Minibinder design against a Roseibium SRPBCC domain-containing protein

Target sequence: MTLEKSVSIAVTSNAVFNALTSPQEIVKHFPFEAVTSDCREDGEITFQGAVNGVPFTDYGRITRFEPGKAFAYRYWSTNHGTERRPENELEVRYEIVAGQDQTHLKVVQDRISSPDYFDMMNTAWDHLLGALKQNLESRS

Starting binder, 66 residues: MSEQEEKEKRFALALYIVVMQMQFRKPNNEEYLKKVFSEVDDMQNEDLKKLLKDFYDEMMKMIESQ

Co-folded model of the target and the binder:
């Protein structure tokens, strides 16, 4: 199953791209405590955090890095509780399109194997994208 | 937004990340979910509390059905 969620944000496409890709920005909009990134295609990106005192690390490789247009990565998380293998990785893809007065952001996730997880992930993405929108629009 | 409201919103964001990652979690770890969701009942934001409790219940149901 493939999840697609979209939001329109009243900021520039570069501002959206930076919010998704810059380590200093990511920690403002997403629940991570630290991010490191090579900031290039085929580079590494690592997200570190804790959920109610339980630490986790997401280990990622950047698959698209197109300023103002696209950002994607595949990752494995210590939260998965699986072996770190390609079949246990998730992929997140962002597509960014500049409009006249707003930017359109779409997130795409494939390989969702359960209808129940699909519904919960849909709701979770709506909340994450809504929070990102609110944060970015409050700056102007 | 008060300090408590912001704290609860960031806590909810972290639990949304857990939701997104649990489809691959092995072994199916009830202890992990109980730990990370343990303070949801103490939240002041009733809308977030209800949402997160519903997520917890659904994930526990899926674990039991495996």
């Amino acid at each position: 199953m493939t999840l697609e969620k979209s939001v329109s944000i009243a900021v520039t496409s570069n501002a959206v791209f930076n919010a998704l890709t810059s380590p200093q920005e990511i920690v403002k909009h997403f629940p991570f405590e630290a991010v490191t990134s090579d900031c290039r295609e085929d580079g590494e990106i690592t997200f570190q955090g804790a959920v109610n005192g339980v630490p986790f690390t997401d280990y990622g490789r950047i698959t698209r890095f197109e300023p103002g247009k696209a950002f994607a990565y595949r990752y494995w998380s210590t939260n998965h509780g699986t072996e770190r293998r390609p079949e246990n990785e998730l992929e997140v893809r962002y597509e960014i399109v500049a409009g006249q007065d707003q930017t359109h952001l779409k997130v795409v996730q494939d390989r969702i194997s359960s209808p129940d997880y699909f519904d919960m992930m849909n709701t979770a993405w709506d909340h994450l994208l809504g929070a990102l929108k609110q944060n970015l629009e409050s700056r102007s | 937004m008060s300090e408590q409201e912001e704290k609860e919103k960031r806590f909810a964001l972290a639990l949304y990340i857990v939701v997104m990652q649990m489809q691959f979690r092995k072994p199916n770890n009830e202890e992990y979910l109980k730990k990370v969701f343990s303070e949801v009942d103490d939240m002041q934001n009733e809308d977030l509390k209800k949402l997160l409790k519903d997520f917890y219940d659904e994930m526990m149901k899926m674990i039991e059905s495996q």

The site on this SRPBCC domain-containing protein from Roseibium sp. spanned a helical stretch from D116 to A131, strands bearing V51, V54 and D58, and loops around P31 and N79. Binder helix 1 lay across these elements, helix 2 met target V51, N52 and V54, and helix 3 ran along the target's helical stretch. All structures and effects on binding were computed, not measured.

Variant 1. V36I presumably made the binder inferior to the starting design. In binder helix 2, V36 had rested against target V51 and V54, whereas isoleucine kept only V51. The extra methylene may have fitted poorly between the two valines, and V36 was retained.

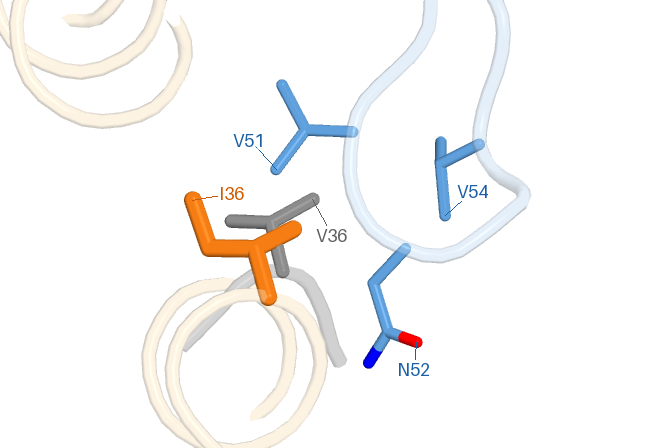
V36I near target V51, N52 and V54, with the old side chain gray, the new one orange and target residues blue, as in all close-ups. These views use one predicted model apiece and draw its polar contacts as dashes; the description keeps to bonds found in a majority of the models.

Variant 2. Compared with the starting design, the binder carrying V19W, M20F and Q21N showed a large loss of predicted affinity. In helix 1, V19 had touched target M120, M20 had lain against A124, W125 and L128, and Q21 had hydrogen-bonded to D58, S77 and N79. The variant could not be placed reliably. Added bulk or the shorter amide could have been responsible, and all three mutations were dropped.

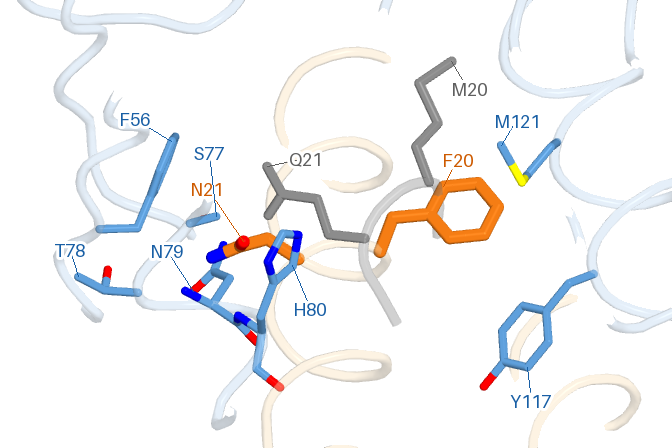
Q21N and M20F, laid onto the earlier design's pose, near target F56, S77, N79, Y117 and M121.

Variant 3. The L51E variant was predicted to bind about as tightly as the starting design. L51 in binder helix 3 had leaned on target H127, which glutamate only grazed. Binder L13 picked up a contact with that histidine, so the original contact was perhaps minor or replaceable. L51 stayed.

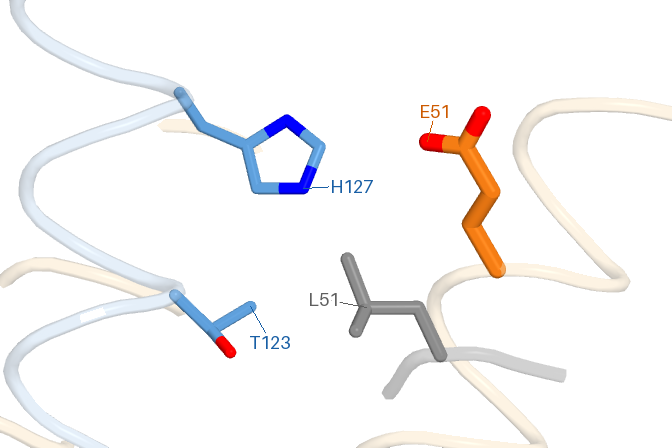
L51E beside target T123 and H127.

Variant 4. With L15F and Q23E, predicted binding went down sharply. Helix 1 residue 15 lost its contact with target V51. In the following loop, E23 kept the glutamine's contacts with target Y117 and the S113 backbone, adding another hydrogen bond to S113 and contact with I112. These additions do not explain the decline, though an awkward ring or the cost of burying a charge might. Neither mutation was kept.

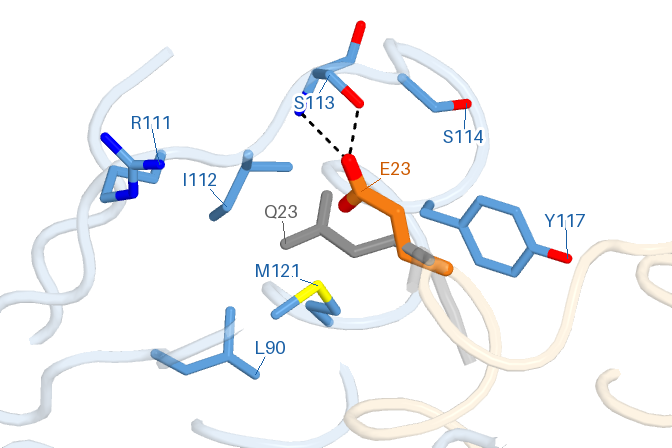
Q23E among target I112, S113, S114 and Y117.

Variant 5. The Q21M variant, set against the starting design, was a far weaker binder in the model. Binder Q21 had formed hydrogen bonds with target D58, S77 and N79 while touching H80, and with methionine no dependable pose emerged. Methionine has similar reach but no amide, which suggests that this polar pocket needed a hydrogen-bonding partner. Q21 remained.

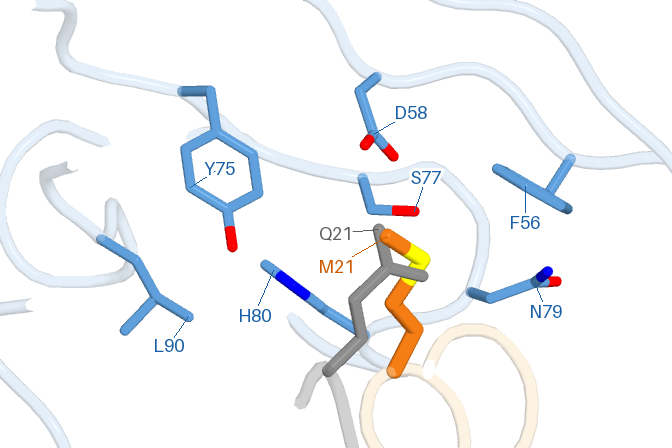
Q21M facing target D58, S77, N79 and H80.

Variant 6. With L15A swapped in, the binder ended up weaker than the starting design in the prediction. Alanine no longer held contact with target V51, and binder V36 also came away from V54. Since phenylalanine had lost the V51 contact too, leucine seemed a better size for this spot and was retained.

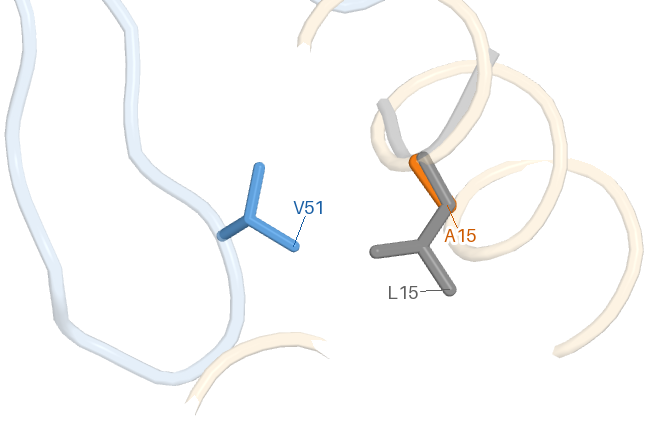
L15A opposite target V51.

Variant 7. E39Q, E58R and M59Y presumably left the binder on par with the starting design. In helix 3, E58 had sat near the like charge of target D116, while arginine formed salt bridges with D116 and D119. Y59 added Y117 to the methionine's M120 contact, but binder M22 stopped resting on Y117. Helix 2 residue 39 only brushed target N52 either way. Gains and losses may have cancelled, and the set was not adopted.

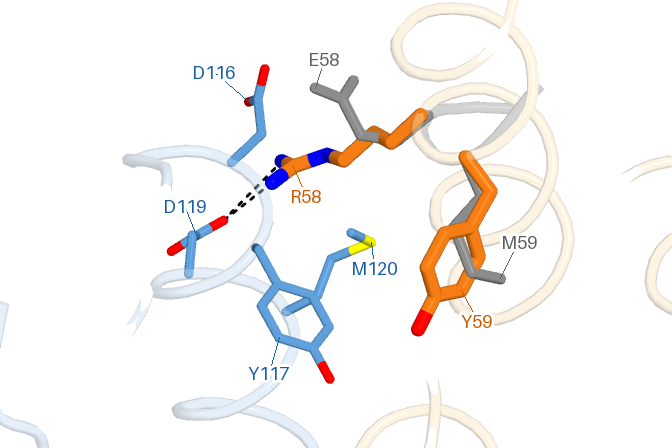
E58R and M59Y beside target D116, Y117, D119 and M120.

Variant 8. Relative to the starting design, the binder with A14V, I17Y and Y32F showed a loss of computed affinity. Both helix 1 positions lost contact with target P31: V14 merely skimmed V51 and N52, and Y17 lay against V51. In helix 2, F32 kept target V54 but, lacking a hydroxyl, gave up the hydrogen bond to N79. Any of these losses could have mattered, and the set was discarded.

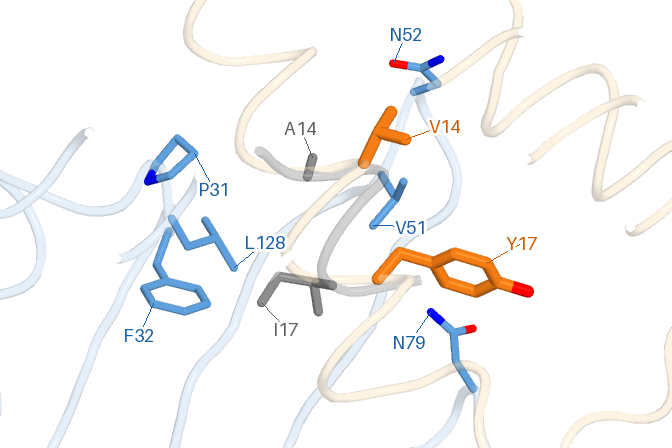
I17Y and A14V near target P31, F32, V51 and N52.

Variant 9. The R10I variant was expected to bind less tightly than the starting design. From helix 1, R10 had hydrogen-bonded to the backbone of target F30. Isoleucine made no lasting contact, probably because it was too short and had no side-chain donor. R10 stayed.

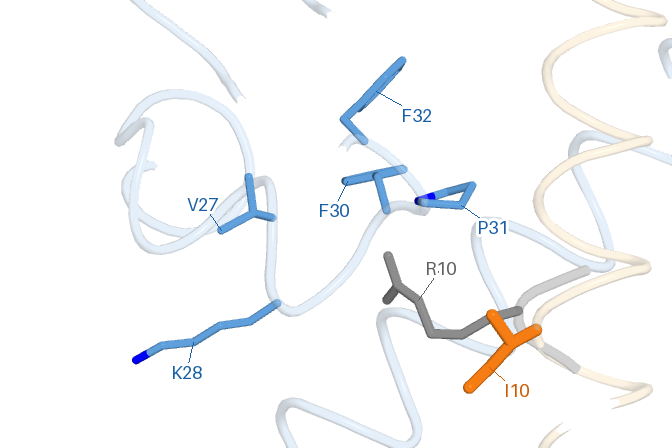
R10I next to target F30, P31 and F32.

Variant 10. With A14S and Y32K, predicted binding went up. S14 preserved the alanine's contacts with target P31 and V51. K32 still lay along V54 but exchanged the tyrosine's N79 hydrogen bond for one to the T78 backbone. Lysine plausibly suited this boundary by offering a greasy stem and a polar tip, although neither mutation was tested alone. Both were carried forward in the new best design so far.

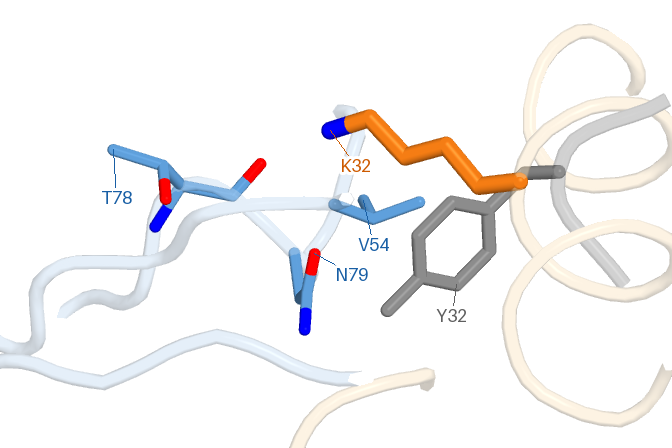
Y32K beside target V54, T78 and N79.

Variant 11. The S14T, Q23E and F55L variant, set against the best design so far, was modelled as a much weaker binder. Binder S14 had touched target P31 and V51, Q23 had touched L90 and Y117, and F55 in helix 3 had covered M120 and T123. No trustworthy pose remained to show what had changed. Q23E had now appeared in two steep declines, but never alone. None of the three was kept.

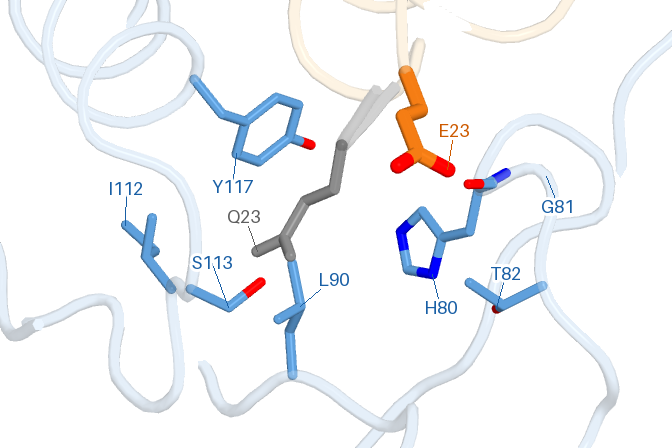
Q23E near target H80, L90, S113 and Y117.

Variant 12. Swapping in Q23T and F55W gave a weaker predicted binder than the best design so far. T23 kept target Y117 but traded L90 for M121, and W55 added A124 to the phenylalanine's contacts. Meanwhile, binder V19 and M22 lost their backbone hydrogen bonds to Y117, which may have outweighed the extra packing. Both mutations were dropped.

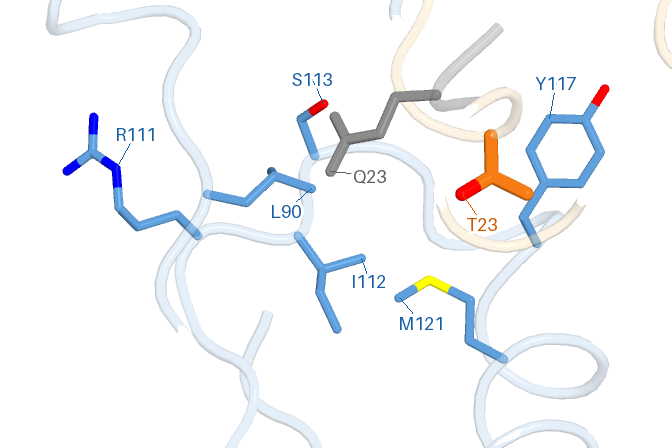
Q23T among target L90, Y117 and M121.

Variant 13. Y16W, M20K and F37Y presumably made the binder far inferior to the best design so far. Helix 1 residues Y16 and M20 had together covered target A124, W125, H127 and L128, while F37 in helix 2 hardly met N52. The variant had no reliable placement. Putting a lysine charge against a largely hydrophobic patch was one plausible cause, though it was not isolated. The set was discarded.

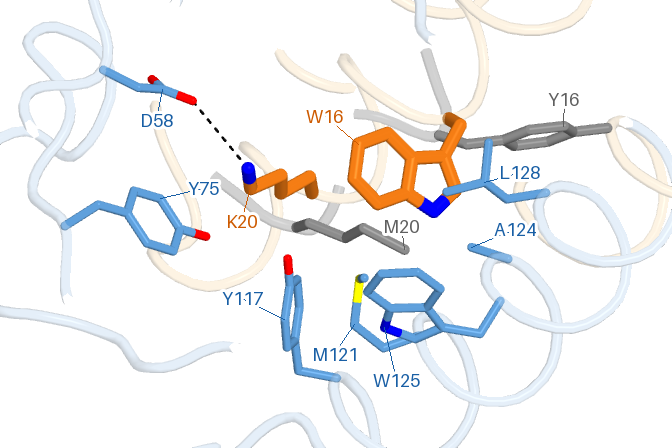
M20K and Y16W near target M121, A124, W125 and L128.

Variant 14. Compared with the best design so far, the binder carrying E58R showed a gain in predicted affinity. Arginine replaced a likely repulsion from target D116 with salt bridges to D116 and D119, while still touching M120. The same bridges had brought no net gain in variant 7, perhaps because of the accompanying mutations or the different background. E58R was carried forward.

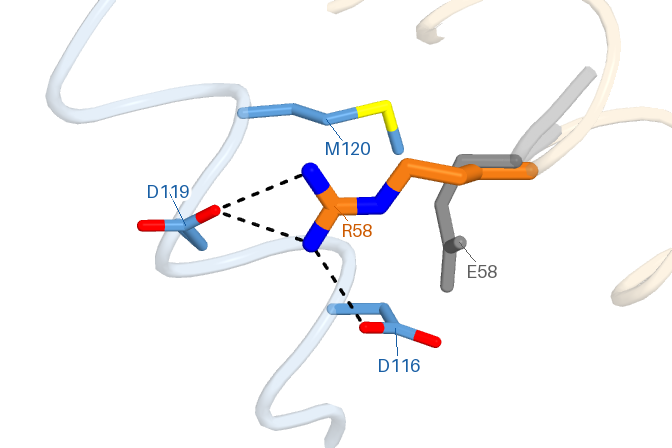
E58R facing target D116, D119 and M120.

Variant 15. The M20L, N29Q and E39D variant was predicted to bind more tightly than the best design so far. L20 kept target A124 and W125 and exchanged L128 for M121, staying on hydrophobic surface. In helix 2, N29 had scarcely reached target G81, but the longer Q29 rested on it and hydrogen-bonded to the N79 and H80 backbone. D39 remained marginal to N52. The new bonds offered a plausible explanation, but the credit could not be divided, and all three mutations were kept.

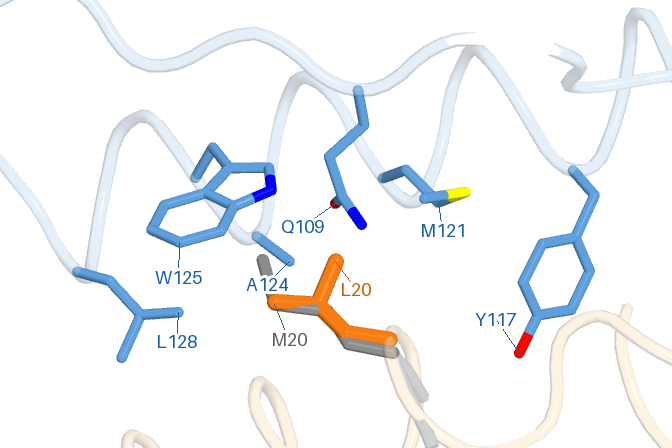
M20L among target M121, A124, W125 and L128.

Variant 16. With Y16E and N28S, computed binding fell below that of the best design so far. E16 hydrogen-bonded to target H127 and still touched A124, but lost the tyrosine's contact with L128. In helix 2, serine lost the packing and hydrogen bond that N28 had made with the target G81 backbone. Both replacements may have been too small, and neither was retained.

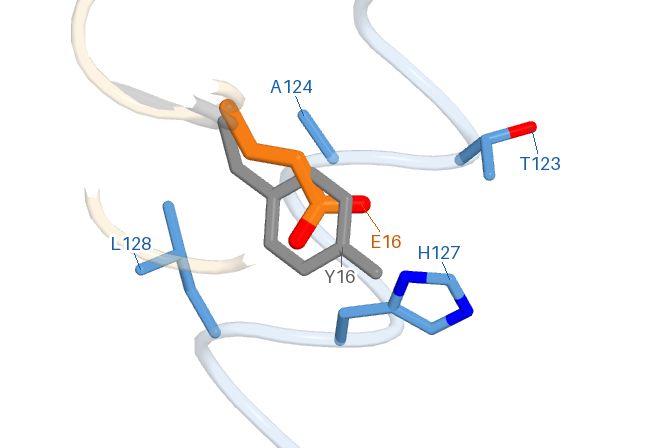
Y16E beside target T123, A124, H127 and L128.

Variant 17. The L13W variant, set against the best design so far, was a weaker binder in the model. L13 in helix 1 had bridged target P31, L128 and A131, whereas tryptophan touched only P31. The indole was probably too large to settle between the target's loop and helix, so L13 stayed.

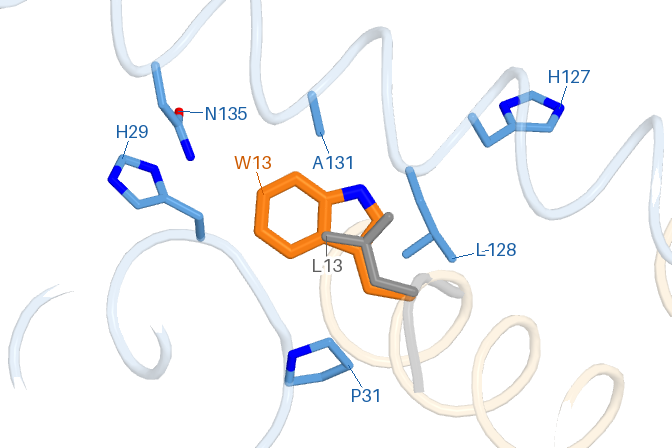
L13W near target P31, L128 and A131.

Variant 18. With L13W, Q21T and M59F swapped in, the binder ended up predicted to be far weaker than the best design so far. W13 again lost target L128 and A131, this time lying against H29, F30 and P31. T21 kept N79 but lost the D58 hydrogen bond and F56 contact, while F59 matched the methionine's contacts with Y117 and M120. The drop exceeded that for L13W alone, consistent with an added cost from shortening Q21, although M59F could have contributed. All three were dropped.

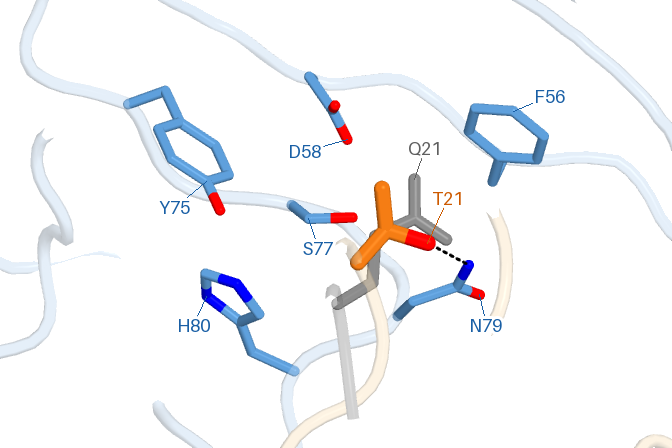
Q21T facing target F56, D58, S77 and N79.

The best design overall was variant 15, which combined A14S, M20L, N29Q, Y32K, E39D and E58R. It had a confidently modelled interface and was predicted to bind far better than the starting design.

Final binder: MSEQEEKEKRFALSLYIVVLQMQFRKPNQEEKLKKVFSDVDDMQNEDLKKLLKDFYDRMMKMIESQ

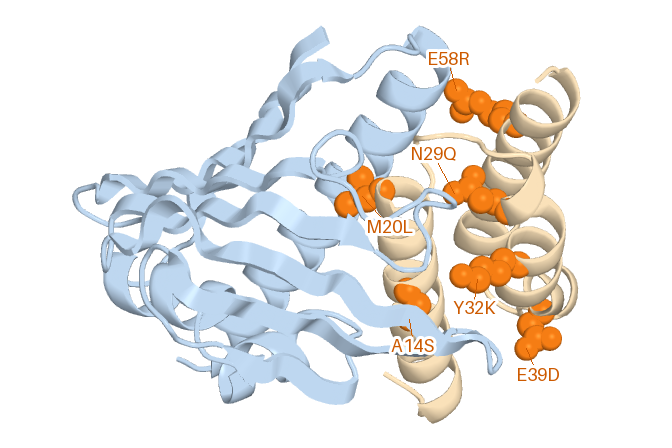
The final complex, with the target pale blue, the binder pale orange and side chains that differ from the start as orange spheres.

For this target, the predictions favored moderately sized hydrophobic side chains at the center of the interface: binder L13 between target P31, L128 and A131, L20 against M121, A124 and W125, and V36 on V51 and V54. Leucine was also preferred at binder 15 and a small residue at 14. Binder Y16, F55, M59 and M62 covered the target's helical stretch.

The favored polar side chains were those able to reach their partners. Binder Q21, bonding to target D58 and N79, appeared especially sensitive, as every variant replacing it fared far worse in the predictions. Binder N28, Q29 and K32 bonded to the backbone of the target's T78 to G81 loop, R10 met the P31 loop, and R58 complemented acidic D116 and D119.

The predictions argued against extra bulk at binder 13 or 36, and against isoleucine at 10, alanine at 15 or methionine at 21. Less certainly, because these mutations came only in combinations, they also disfavored charge at 20 or 23, shorter side chains at 16 or 28, and larger ones at 14 or 17.